Target, the Meta domain protein from Capnocytophaga: MKKIKFLMLLSVAIGLGSCNTARVNSNSLQGEWQLVTMGTTAVTAEAQPTLKLNVKEMKVNGSDSCNTFMGGIVKVSDNELVFSDLASTLMLCPDKMEVADAFGSAMKKVAKYEVKNEQLLLKDDKGTVLLTFAKK

Starting design, an 89-residue minibinder: SKFNPSKYGIPPSAKMPPYLEGFEGMPPIVLVHEDMFEEFLEIARELGVSEDDFEIIGYEPDKKMVHIKFKEPEKLKKVLRGVKERAQQ

Modelled complex:
């Protein structure tokens, strides 16, 4: 009788602790971000992609400067971030297509992240920084 | 050259629903900003896509977007690929 109740209580406590630990670092992803650097190249004021992350709902959306995009977060951990395939509007905009295409290509490679000093670094699976955002 | 919607018989206030790339079965419609319309025509022509392969079906004056429907999805994909290649130059 006592062993069964004790085991059930332990299982519940372990589950809750694991969920809380997984969400602590990933909560720093939550919110709106503005792209400042693509690779090592600074982004101009006229072509400013944005990223909105909702870790609570596992959703991503934003703008590549021309088109809006949306999708899901498939995996998130203390250092991992994987997006679903993203849907986007289908528009052709003057002077923005190079930035939009490069941003979209980088977003497809995202596998890791780091948040430090109010900056979000999105990285590929080798840890190479693809995109650097400032908090909005 | 400035896009003139009256030339195509399109009312200036016409609105179109948003179209999403990445969903299967979406109609082959692209929104082209009026300042890129001549470049769109140039890219299409270079790729052998004639003006008979698409139709202007609407115009959003507040966003300056020309709504273009292709008859064949593969022709749209071809032109979009051409736009991406030019943007990488």
């Amino acid at each position: 009788m006592k062993k069964i109740k004790f085991l059930m209580l332990l299982s519940v406590a372990i589950g809750l602790g694991s969920c809380n630990t997984a969400r602590v670092n990933s909560n720093s992803l939550q919110g709106e971000w503005q792209l400042v650097t693509m690779g090592t190249t600074a982004v101009t004021a006229e072509a400013q992609p944005t990223l909105k992350l909702n870790v609570k709902e596992m959703k991503v959306n934003g703008s590549d400067s021309c088109n809006t995009f949306m999708g899901g977060i498939v995996k998130v951990s203390d250092n991992e971030l994987v997006f679903s395939d993203l849907a986007s509007t289908l528009m052709l905009c003057p002077d923005k297509m190079e930035v939009a295409d490069a941003f979209g290509s980088a977003m497809k490679k995202v596998a890791k992240y780091e948040v430090k000093n109010e900056q979000l670094l999105l990285k590929d699976d080798k840890g190479t920084v693809l995109l650097t955002f400032a908090k909005k | 050259s400035k896009f003139n919607p009256s030339k195509y018989g399109i009312p200036p206030s016409a609105k179109m629903p948003p179209y999403l790339e990445g969903f299967e079965g979406m109609p082959p419609i692209v929104l082209v900003h009026e300042d890129m319309f001549e470049e769109f025509l140039e890219i299409a022509r270079e790729l052998g896509v004639s003006e008979d392969d698409f139709e202007i079906i609407g115009y959003e004056p507040d966003k300056k977007m020309v709504h273009i429907k292709f008859k064949e999805p593969e022709k749209l994909k071809k032109v979009l690929r051409g736009v991406k290649e030019r943007a990488q130059q």

The site centered on a target strand running from Ala87 to Leu92 and continued through Cys93 and Pro94 to the helical residues Met97 and Asp101. The binder laid its first strand alongside, with Leu31 and His33 making backbone hydrogen bonds, while a loop and two helices supplied flanking contacts. All structures and outcomes described here were model predictions, not experimental results.

## Variant 1: Gly9Arg and Leu20Ala

Gly9Arg with Leu20Ala yielded a binder predicted to grip the target more firmly than the starting design. Binder loop position 9 had no stable target contact as either residue, while position 20 shifted from target Thr89 to Leu90. Binder Lys84 gained a salt bridge to target Asp101, and binder Tyr19 lost its backbone hydrogen bond to target Leu90. Neither mutation could be credited alone, and both were carried forward.

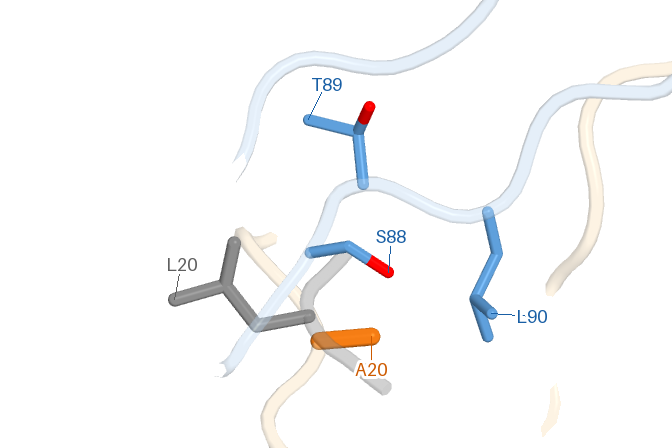
Leu20Ala beside target Ser88, Thr89 and Leu90, with the old side chain gray, the new one orange and target residues blue. Each close-up shows one of several predicted models, with close polar atoms joined by dashes; the text follows the consensus of the predictions, so the two can differ.

## Variant 2: Phe23Asn and Leu31Phe

For Phe23Asn with Leu31Phe, computed binding was tighter. Binder loop position 23 gave up its packing against target Leu90. Strand position 31 kept its backbone bonds to target Leu90 and Leu92 and now presented an aromatic ring, often a good partner for methionine, to Met91. Binder Pro17 settled against target Thr89 and Met91, and binder Pro18 gained a backbone bond to target Leu90. This became the running best.

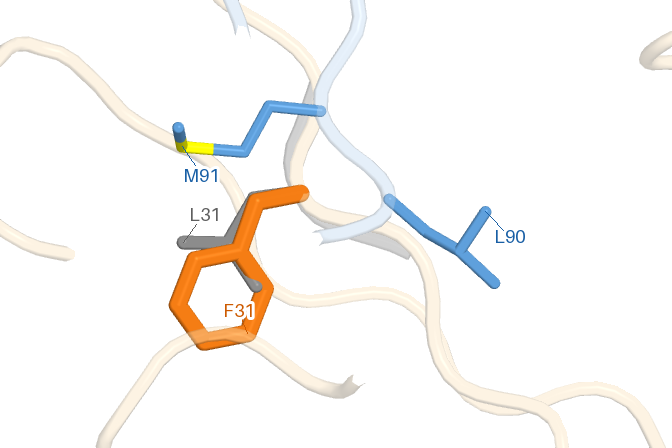
Leu31Phe beside target Leu90 and Met91.

## Variant 3: Val32Tyr and Ala87Gly

Val32Tyr and Ala87Gly left predicted affinity about the same. The pose changed, however. Binder strand position 32 left target Leu92 to pack and form a backbone bond with Leu86, while binder helix position 87 left target Met97 and Glu98 and only grazed a patch including Asn61. Neither mutation was kept.

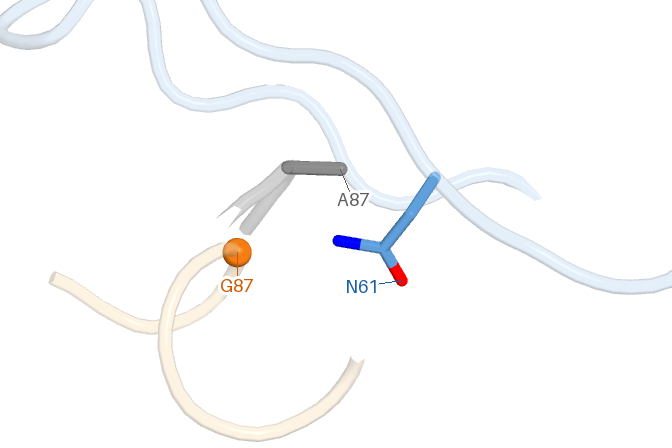
Ala87Gly near target Asn61, with the old binder overlaid on the new pose.

## Variant 4: Phe31Leu and Gln88Glu

The modelled consequence of Phe31Leu with Gln88Glu was less favorable complex formation. Position 31 held its contacts, but binder Pro17 and Pro18 lost those gained earlier. In the binder's second helix, position 88 lost its hydrogen bond to target Asp101, plausibly because glutamate and aspartate repel. The pair was discarded.

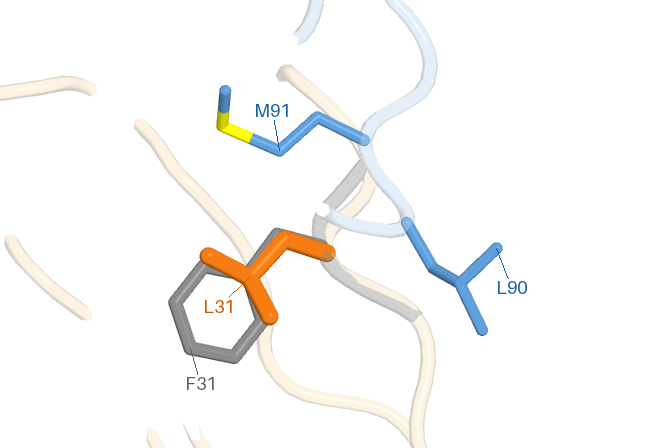
Phe31Leu beside target Leu90 and Met91.

## Variant 5: Glu21Tyr and Met65Ile

Glu21Tyr with Met65Ile gave a binder expected to hold the target far less firmly than the running best. Both positions had only brushed the target before. Now binder Tyr21 made a backbone bond to target Ser88 and packed against Leu90, and Ile65, in the binder's third strand, met target Met91. Losing the binder's Pro17 packing and Pro18 backbone bond may have outweighed these gains. Both mutations were dropped.

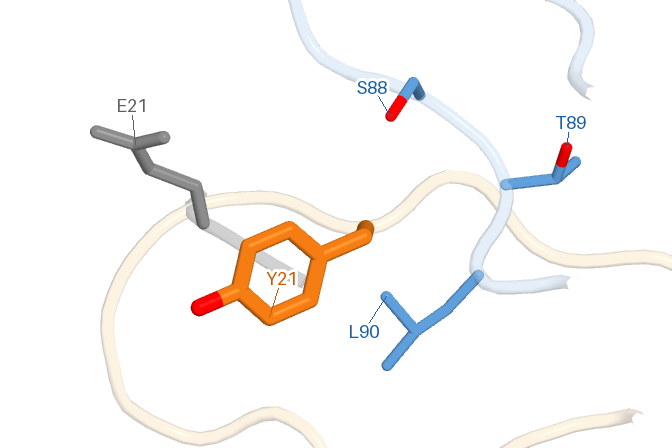
Glu21Tyr near target Ser88, Thr89 and Leu90, with the old binder overlaid on the new pose.

## Variant 6: Tyr19Ile and Glu21Arg

Tyr19Ile with Glu21Arg was computed to tighten binding. In the binder loop, Tyr19 had rested against target Met70 and Ala87 through Thr89, whereas isoleucine only skimmed the strand. Binder Arg21 packed against target Ala87, which glutamate had scarcely reached. Arginine's longer chain may have helped, but this exchange of contacts did not clearly explain the gain. Both mutations joined the running best.

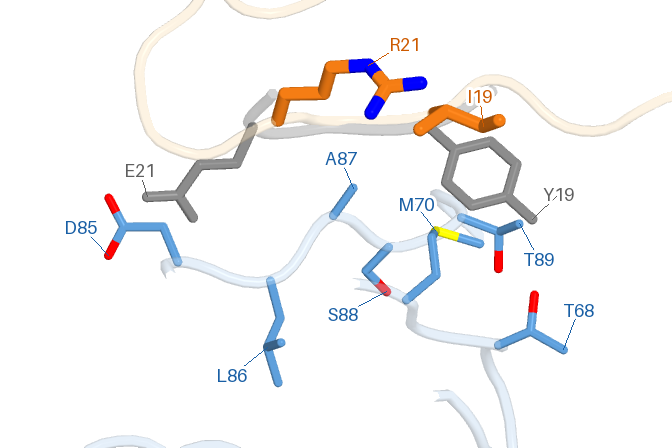
Tyr19Ile and Glu21Arg near target Met70, Ala87, Ser88 and Thr89.

## Variant 7: Arg21Leu and Phe31Tyr

Arg21Leu and Phe31Tyr brought essentially no change in predicted affinity. Binder Leu21 hardly reached target Ala87, while binder Tyr31 preserved phenylalanine's backbone bonds and packing against target Met91. Either ring therefore seemed acceptable, and the arginine contact dispensable, although opposing effects could have cancelled. The running best stood.

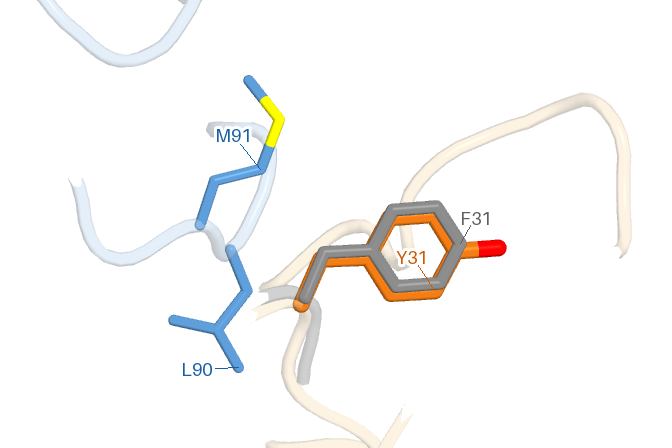
Phe31Tyr beside target Leu90 and Met91.

## Variant 8: Ile19Arg and Met36Arg

With Ile19Arg and Met36Arg, modelled complex formation suffered a large loss, and no reliable pose emerged. Binder Ile19 had been peripheral, but Met36, in the binder's first helix, had nestled against target Leu92, Cys93, Pro94 and Met97. A charge probably suited that nonpolar patch poorly, though its effect was not isolated. Neither mutation was retained.

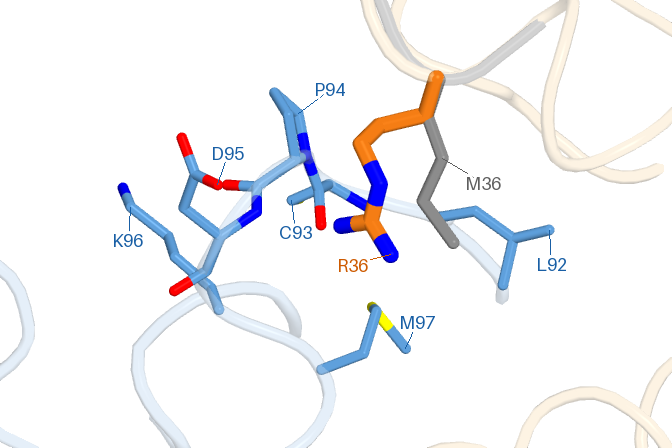
Met36Arg overlaid on the earlier pose, near target Leu92 through Met97.

## Variant 9: Ala20Val and Met36Tyr

Ala20Val with Met36Tyr produced a binder predicted to grip much less firmly. Binder Ala20 had made a backbone bond to target Ser88 and touched Leu90, but the new complex was too uncertain to assign contacts. Branched valine may have disturbed the loop, or rigid tyrosine may have fitted poorly where flexible methionine had sat. The pair was set aside.

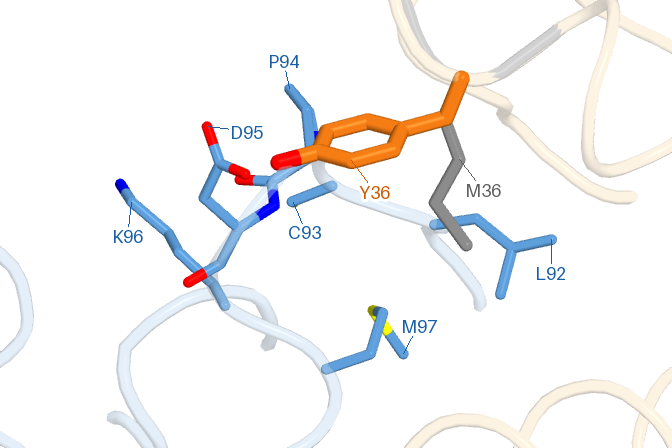
Met36Tyr overlaid on the earlier pose, near target Leu92 through Met97.

## Variant 10: Phe31Leu

For Phe31Leu alone, computed binding was weaker. Leucine kept the backbone bonds to target Leu90 and Leu92 and still touched Met91, so the contacts did not explain the loss. An aromatic face plausibly covered the methionine better, consistent with the earlier tolerance of tyrosine. Phenylalanine stayed.

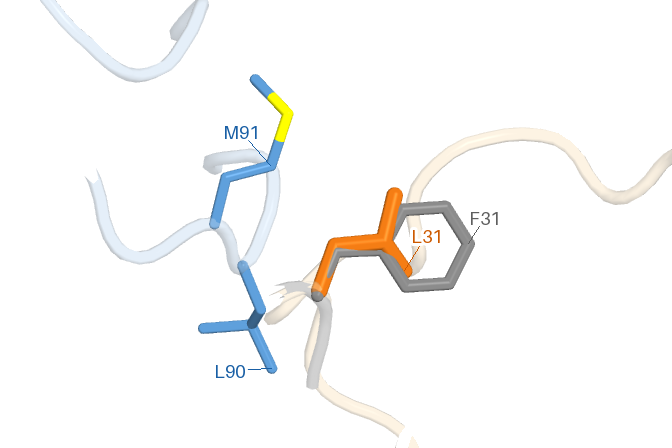
Phe31Leu beside target Leu90 and Met91.

## Variant 11: Ala20Leu

Ala20Leu, a return to the starting residue, brought a predicted gain of affinity. Both residues made a backbone bond to target Ser88 and packed against Leu90, but leucine presumably buried more nonpolar surface. The first variant's gain may thus have come from Gly9Arg, or the loop's preference may have changed with later mutations. Leucine was carried forward.

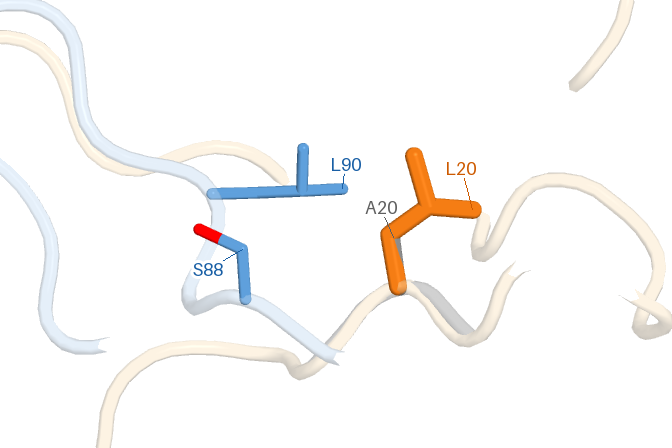
Ala20Leu beside target Ser88 and Leu90.

## Variant 12: Pro27Ala and Ala87Asp

Pro27Ala with Ala87Asp made modelled complex formation far less favorable. Binder loop position 27 nearly lost touch with target Leu90. Binder Asp87 still met target Met97, but left Glu98 and placed its negative charge near Asp101, a likely repulsion. Although binder Val30 gained target Leu92, binder Val83 lost target Met97 and binder Gln88 lost its hydrogen bond. Neither mutation was kept.

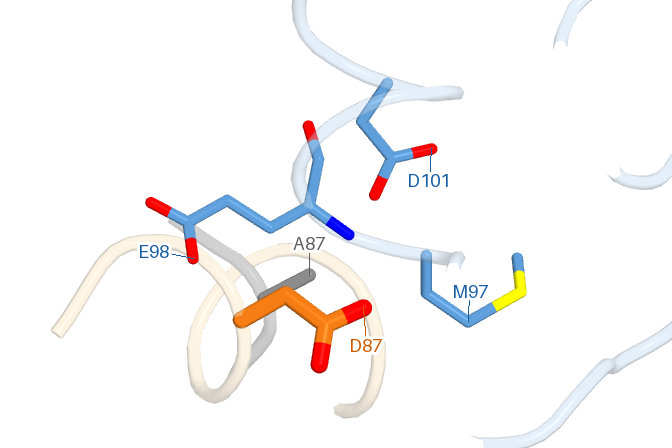
Ala87Asp near target Met97, Glu98 and Asp101.

## Variant 13: Met36Leu

Met36Leu yielded a binder expected to hold on less firmly than the running best. Leucine still touched target Leu92, Cys93 and Pro94 but missed Met97, suggesting that methionine's reach mattered. Binder Val83 and Ala87 also lost target Met97 and Glu98, respectively. New packing by binder Ile19 and Phe40 apparently did not compensate, and methionine stayed.

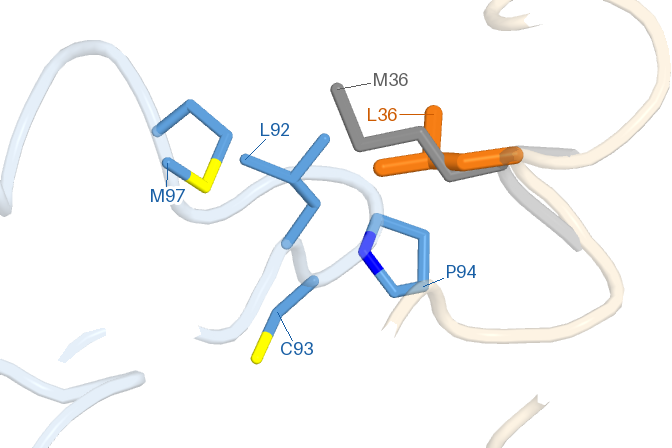
Met36Leu beside target Leu92, Cys93, Pro94 and Met97.

## Variant 14: Pro27Leu

Pro27Leu was computed to weaken binding greatly. Binder position 27 came away from target Leu90, and the binder's Pro17 packing and Pro18 backbone bond disappeared, although its Val30 gained target Leu92. Proline's rigid ring probably held the loop in a shape that fitted the target strand. The running best was unchanged.

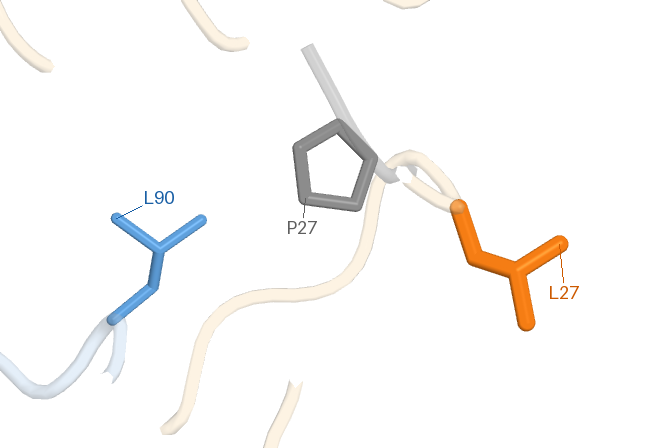
Pro27Leu near target Leu90.

## Variant 15: Val30Met and Val32Met

The predicted outcome of Val30Met with Val32Met was a large loss of affinity, with no dependable pose. These binder valines had packed against target Leu90 and Leu92, respectively. Short, beta-branched side chains favor strands, so the methionines may have loosened the strand or crowded the interface. Both valines stayed.

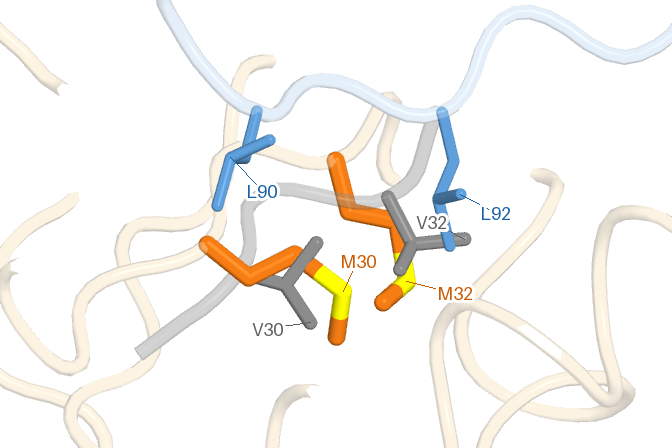
Val30Met and Val32Met near target Leu90 and Leu92.

## Variant 16: Met26Phe and Met36Leu

Met26Phe with Met36Leu sharply impaired modelled complex formation. Phe26 in the binder loop packed against target Leu90, which methionine had only grazed, but binder Pro27 lost its contact there. Binder Leu36 and Val83 again missed target Met97, binder Asp35 lost target Pro94, and binder Phe40 gained target Leu92. The loss exceeded that of Met36Leu alone, suggesting that phenylalanine added harm, perhaps by displacing the proline. Neither mutation was kept.

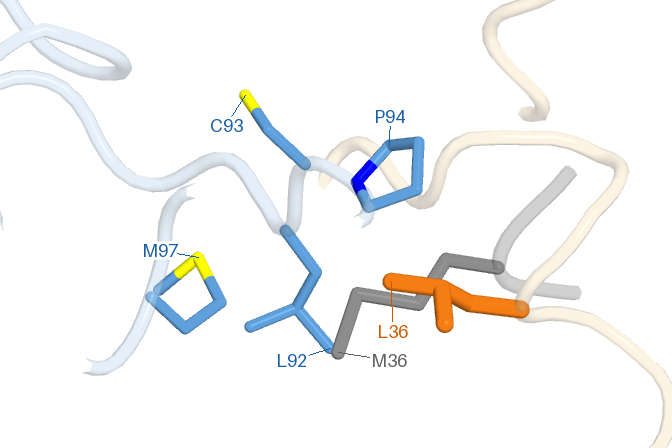
Met36Leu beside target Leu92, Cys93, Pro94 and Met97.

## The final design and the target's preferences

Variant 11 was the overall best, predicted to bind far better than the start. It carried Gly9Arg, Tyr19Ile, Glu21Arg, Phe23Asn and Leu31Phe.

Final sequence: SKFNPSKYRIPPSAKMPPILRGNEGMPPIVFVHEDMFEEFLEIARELGVSEDDFEIIGYEPDKKMVHIKFKEPEKLKKVLRGVKERAQQ

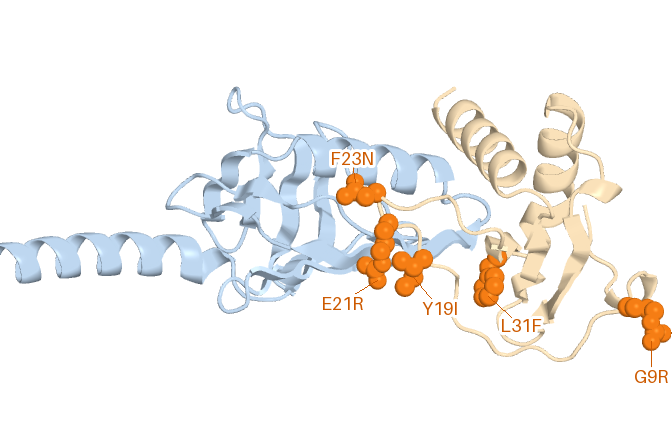
The final complex, with the target pale blue, the binder pale orange and side chains that differ from the start as orange spheres.

The predictions favored a binder strand paired through the backbone of positions 31 and 33 with target Leu90 and Leu92, with an aromatic residue at 31 over target Met91 and compact valines at binder positions 30 and 32. Around target Leu90, they favored binder Leu20 and Pro27, with the loop's Pro17 and Pro18 seated on the target strand. At the other end, they preferred a long, flexible methionine at binder position 36 reaching target Met97, a small, uncharged residue at binder position 87, and binder Lys84 and Gln88 as partners for target Asp101.

They disfavored leucine at binder positions 27, 31 and 36. On the less direct evidence of paired mutations, they also argued against arginine or tyrosine at 36, methionines at 30 and 32, and acidic side chains at 87 or 88 facing target Asp101.